A methionine in a surface loop is the most distinctive residue of this site on the DUF3347 domain-containing protein from Chitinophagaceae. The starting design, a helical minibinder of 71 residues, gathers hydrophobic side chains around it. All structures and binding effects described here are computed predictions, not measurements.

Target sequence: MQTIRQFFAVTTMALAVPFLAFSQDKTPVNNLLQQYYGIKNALVAGDPAAAAKAATAFTGALQNINTGSLAASEQAALKPVREKLLENSKAIASGKDLAKQRAAFQVLSDNLIPVVKASKVDAPAYIAYCPMKKASWLSAEQAIKNPYYGSAMLTCGSVKETIQ

Starting binder: QSPEEEEKLIKEFMKRLGKDTFEKVVYGKASKEEIEKQYEKIKNDEFIRNFLKERGLYDNMVKFFEEKLAQ

That methionine, target Met132, touches binder Ile10, Phe13 and Met14 from helix 1 and Phe51 from helix 4. Target Met153 meets binder Phe22, Leu57 and Met61, while binder Glu23 and Lys29 form salt bridges with target Lys133 and Asp97, respectively. Each variant is made from, and compared with, the baseline, meaning the best binder so far.

Met14Tyr + Tyr27Trp is predicted to weaken binding greatly. In the baseline, Met14 rests on target Met132, while Tyr27 in helix 2 lies against target Ala99 and Arg102 and hydrogen bonds to the backbone of Tyr148. Both replacements are larger, and tryptophan lacks the tyrosine hydroxyl. The variant cannot be placed reliably on the target, and neither mutation can be blamed individually.

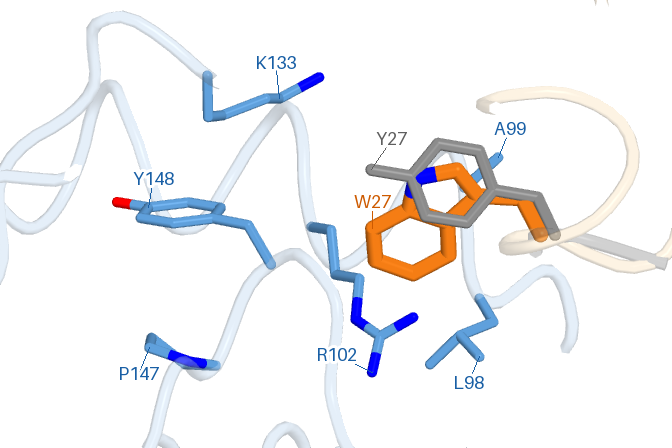
Tyr27Trp is overlaid on the baseline pose near target Ala99, Arg102 and Tyr148, with the old side chain gray, the new one orange and target residues blue. Throughout, dashed lines are the polar contacts of just the one model drawn; the description keeps to bonds found in a majority of the models.

Glu23Asp is expected to reduce affinity sharply. From helix 2, Glu23 lies against target Lys133 and Tyr149, pairing with the lysine's charge and hydrogen bonding to the tyrosine. Aspartate, one methylene shorter, keeps only the hydrogen bond. Binder Val26 gains contact with Tyr149, but Ile10 and Phe51 lose target Met132. Negative charge alone appears insufficient without the reach to use it.

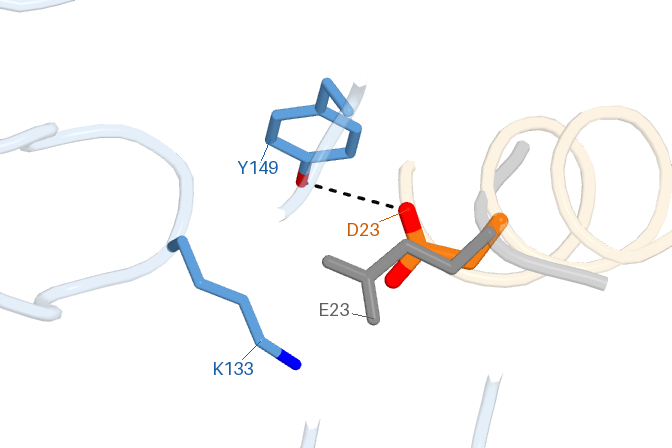
Glu23Asp is shown with target Lys133 and Tyr149.

The Glu23Pro variant is expected to be a much weaker binder. Proline has no carboxylate to offer target Lys133 or Tyr149, and it tends to disrupt helices. Either could matter, though no dependable bound structure emerges to distinguish them.

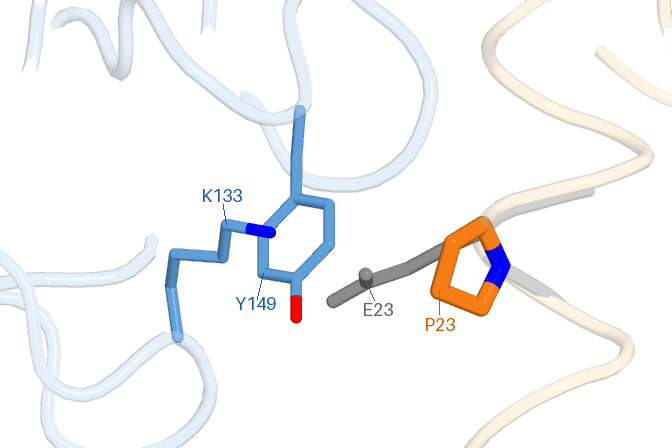
Glu23Pro is overlaid on the baseline pose beside target Lys133 and Tyr149.

Arg55Ala + Met61Trp is predicted to weaken binding substantially. Arg55 in helix 4 only grazes target Thr155, whereas Met61 in helix 5 sits against target Met153. A rigid indole may fit poorly where flexible methionine lay, but the variant's placement is uncertain, and removing the arginine could also contribute.

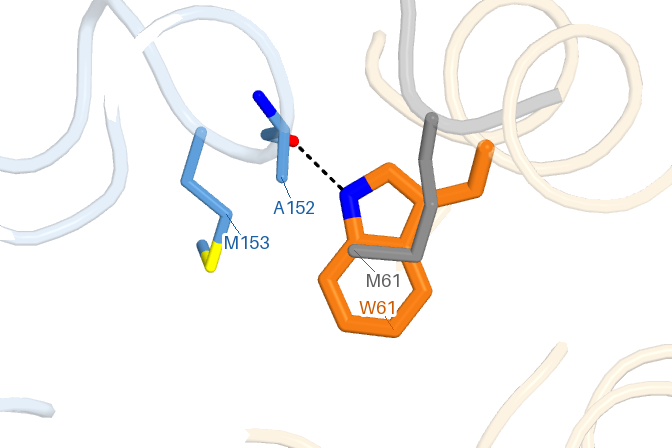
Met61Trp appears with target Ala152 and Met153.

Glu23Asn is expected to reduce affinity greatly. Asparagine can hydrogen bond, but it is shorter than glutamate and neutral, so it cannot form the salt bridge to target Lys133. Its contacts are unresolved, yet the outcome fits a need for both length and charge.

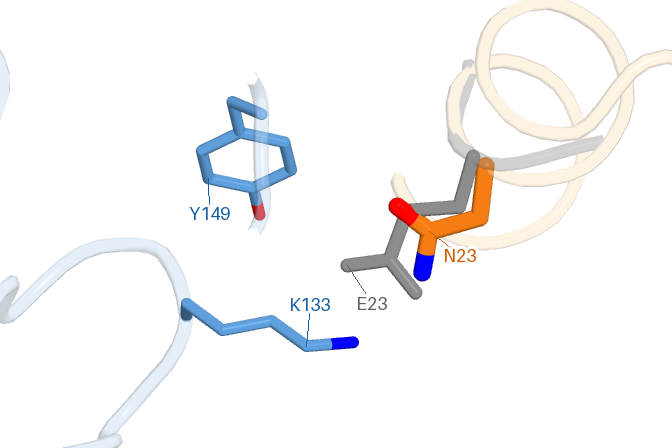
Glu23Asn is superimposed on the baseline pose near target Lys133 and Tyr149.

With Phe22Tyr + Leu52Tyr, the design is expected to be a far weaker binder. Phe22 in helix 2 nestles against target Tyr149 and Met153, while Leu52 in helix 4 just brushes Met153. Both mutations introduce hydroxyls near a largely nonpolar patch, a possible cost, though the modelled complex is too uncertain to show where they go.

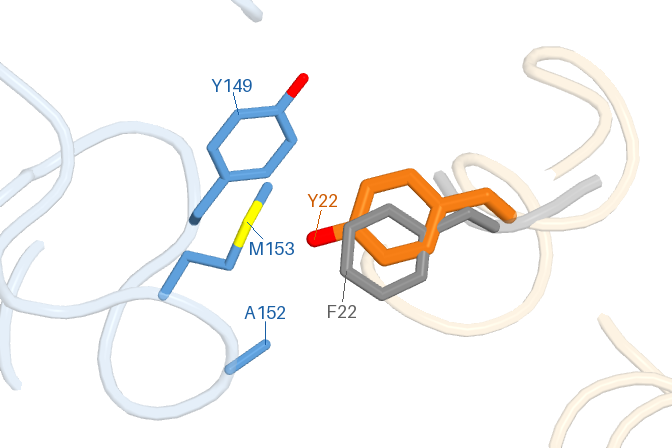
Phe22Tyr, from the double mutant, is overlaid on the baseline pose with target Tyr149, Ala152 and Met153.

Phe22Tyr alone is predicted to weaken binding severely. It therefore needs no help from Leu52Tyr to do harm. There is again no trustworthy bound arrangement, but a plausible inference is that the hydroxyl crowds target Tyr149 and Met153, or sheds its water without finding a hydrogen bond partner.

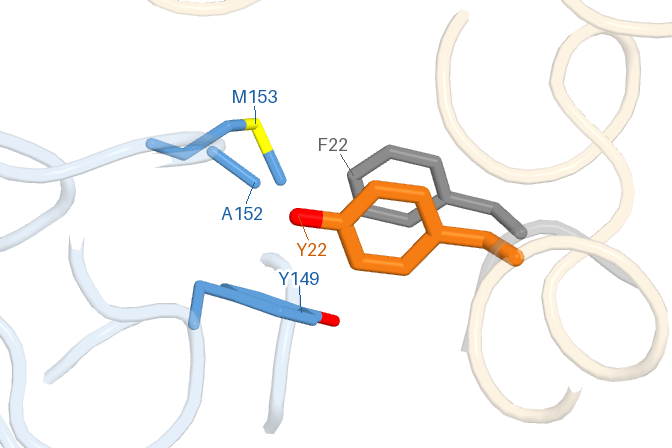
The single Phe22Tyr mutation is overlaid on the baseline pose with target Tyr149, Ala152 and Met153.

Phe13Leu + Glu23Tyr is expected to reduce affinity by a wide margin. It removes both an aromatic ring that touches target Met132 and the charge that pairs with target Lys133. The new contacts cannot be established. Because other replacements of Glu23 fare so poorly alone, this says little about leucine at position 13.

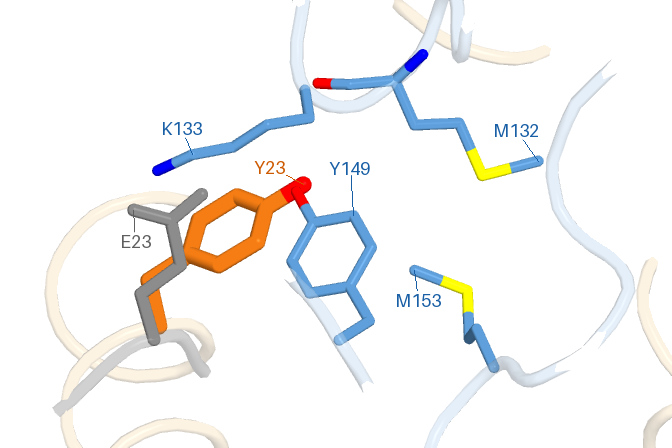
Glu23Tyr is laid onto the baseline pose among target Met132, Lys133, Tyr149 and Met153.

Met14Trp is predicted to strengthen binding greatly. Where methionine touches only target Met132, tryptophan keeps that contact, reaches Tyr149 and Met153, and hydrogen bonds to the Met132 backbone. Its broad indole, which carries an NH donor, probably helps by bridging the two methionine regions. Elsewhere, binder Tyr27 gains target Leu98, Leu57 shifts from target Thr155 to Cys156, and Glu23 loses its packing against target Lys133 while keeping the salt bridge. The earlier tyrosine at position 14 came with a second mutation, so the two rings cannot be compared directly. This variant becomes the baseline.

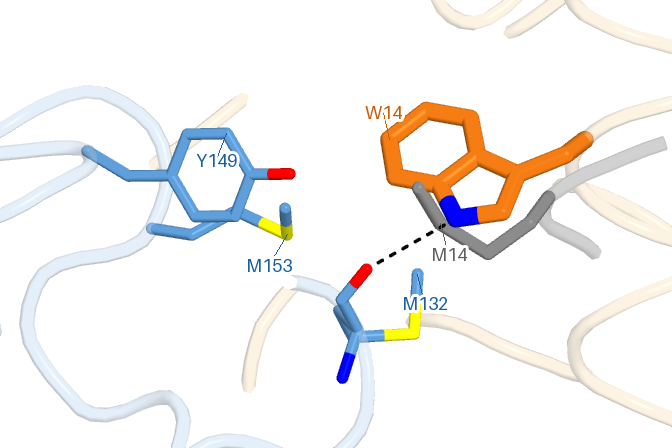
Met14Trp is shown with target Met132, Tyr149 and Met153.

The Phe64Leu variant is expected to be a much weaker binder than this new baseline. Phe64 in helix 5 now covers target Ser151 and Ala152, but leucine touches only Ala152. Binder Trp14 also loses target Tyr149, suggesting that the disturbance spreads beyond the mutated position.

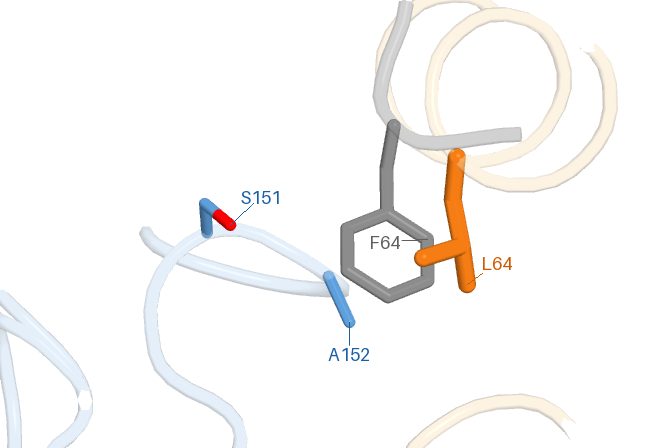
Phe64Leu appears beside target Ser151 and Ala152.

Glu7Pro + Phe13Ile is predicted to weaken binding sharply. Both sit in helix 1, where Glu7 hardly reaches target Lys134 and Phe13 presses on target Met132. Proline can distort a helix, and branched isoleucine cannot reproduce a flat ring. Without a reliable complex, either remains a possible cause.

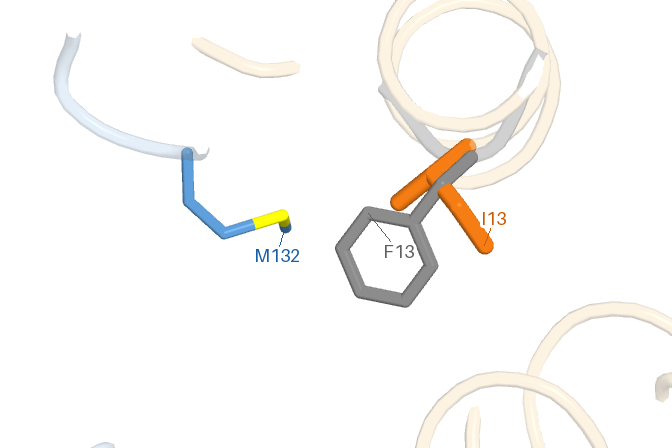
Phe13Ile is overlaid on the baseline pose next to target Met132.

Trp14Val + Phe64Met is expected to reduce affinity greatly. Valine still touches target Met132 but gives up the backbone hydrogen bond, Tyr149 and Met153. Met64 keeps target Ala152 and loses Ser151. The interface also rearranges: binder Phe13 gains target Met153, Phe22 gains Met132 and Lys19 hydrogen bonds to the Met132 backbone, while binder Ile10 and Phe51 leave Met132 and Leu57 leaves Cys156. The gains apparently do not compensate, although the cost cannot be divided between the mutations.

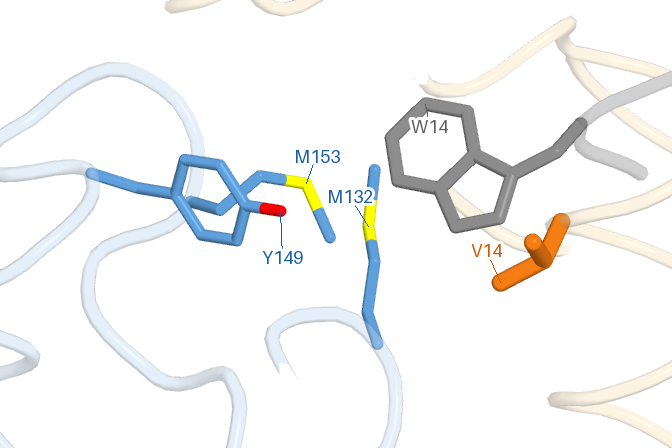
Trp14Val is shown with target Met132, Tyr149 and Met153.

Glu7Leu is predicted to weaken binding substantially. Glu7 makes only glancing contact with target Lys134, and the variant has no clear binding arrangement, so contacts do not explain the result. Longer-range attraction to that lysine, or a need for a polar surface on helix 1, might be involved.

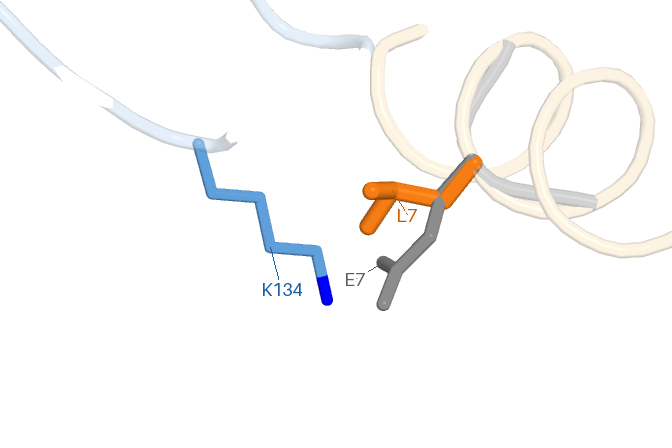
Glu7Leu is superimposed on the baseline pose near target Lys134.

Val62Ile is expected to leave affinity about the same. Neither side chain at this helix 5 position makes lasting contact with the target, which plausibly explains why an extra carbon matters little. The baseline keeps valine.

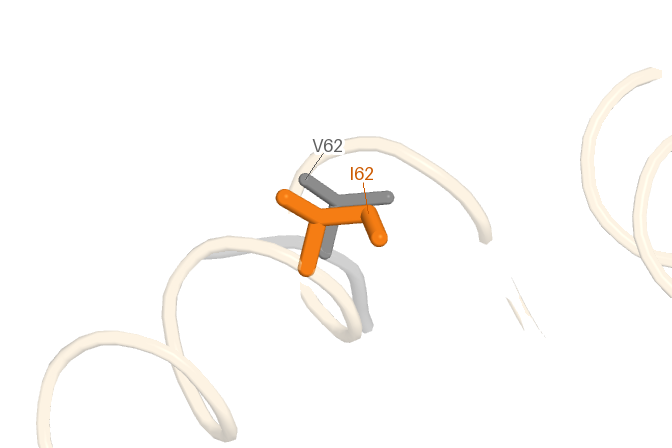
Val62Ile is shown with no target residue close enough to draw.

The Phe51Leu + Leu57Lys variant is expected to be a far weaker binder. Leucine at 51 fails to maintain the phenylalanine's contact with target Met132. In helix 5, Lys57 keeps target Cys156 and adds a hydrogen bond to the Thr155 backbone, but loses Met153. The new polar contact seems a poor exchange for hydrophobic cover on both methionines, though neither mutation is tested alone.

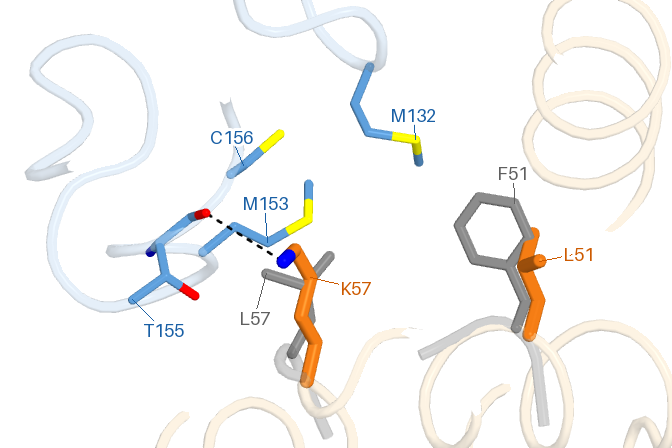
Phe51Leu and Leu57Lys appear with target Met132, Met153, Thr155 and Cys156.

Tyr27Asp + Glu67Arg is expected to enhance affinity. Tyr27 lies against target Leu98, Ala99 and Arg102, whereas aspartate keeps Ala99 and forms a salt bridge with Arg102. In helix 5, Glu67 has no persistent target contact, and arginine merely skims target Ser151. The new charge pair is an appealing explanation, but the gain can only be credited to the mutations together. Both are carried into the baseline.

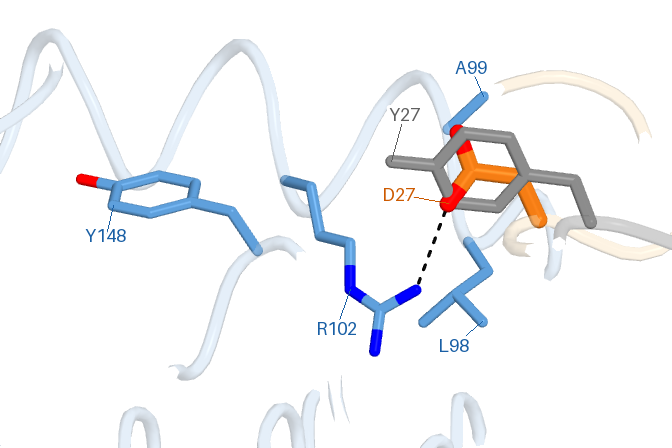
Tyr27Asp is shown with target Leu98, Ala99, Arg102 and Tyr148.

Phe64Val is predicted to leave binding essentially unchanged. Valine preserves contact with target Ser151 and Ala152, and the backbone of binder Val26 gains a hydrogen bond to target Arg102. The leucine and methionine variants both lose Ser151, so placement may matter more here than size, although they were made on an earlier baseline. Phe64 stays.

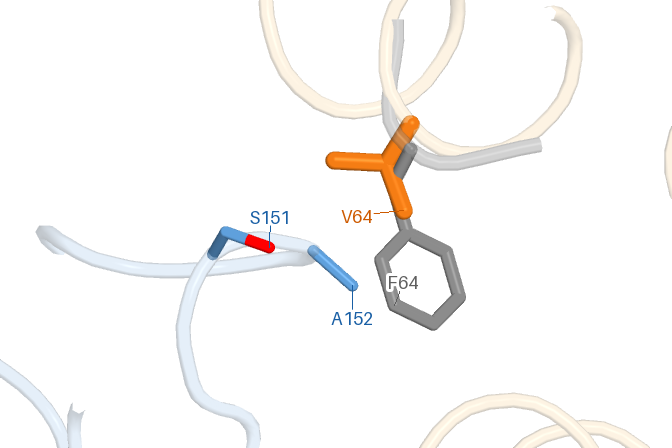
Phe64Val appears beside target Ser151 and Ala152.

The best design overall carries Met14Trp + Tyr27Asp + Glu67Arg. It is expected to be a much stronger binder than the starting design, and its interface is predicted with confidence.

Final binder: QSPEEEEKLIKEFWKRLGKDTFEKVVDGKASKEEIEKQYEKIKNDEFIRNFLKERGLYDNMVKFFERKLAQ

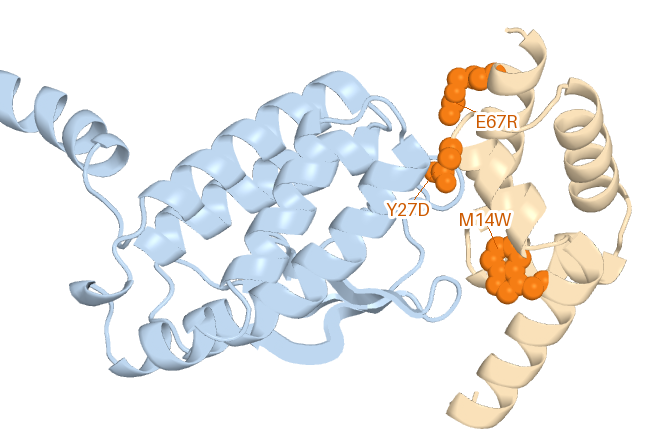
The whole final complex is shown with the target pale blue, the binder pale orange and the side chains that differ from the start as orange spheres.

The predictions favor a binder that surrounds target Met132 and Met153 with closely fitting hydrophobic side chains. Tryptophan at binder position 14 links both methionines and Tyr149 while hydrogen bonding to the target backbone. Binder Ile10, Phe13 and Phe51 complete the cover on Met132, and Phe22, Leu57 and Met61 do the same for Met153. Position 64 fares best when it touches both target Ser151 and Ala152, as phenylalanine and valine can.

Around this core, the predictions favor complementary charges: glutamate at 23 for target Lys133, the retained lysine at 29 for Asp97, and aspartate at 27 for Arg102, tested only alongside Arg67. They argue against shortening or neutralizing Glu23, adding a hydroxyl to Phe22, and placing leucine at 7 or 64. With less certainty, because other changes are mixed in, they also disfavor prolines in the helices and smaller side chains in place of the aromatic rings around target Met132.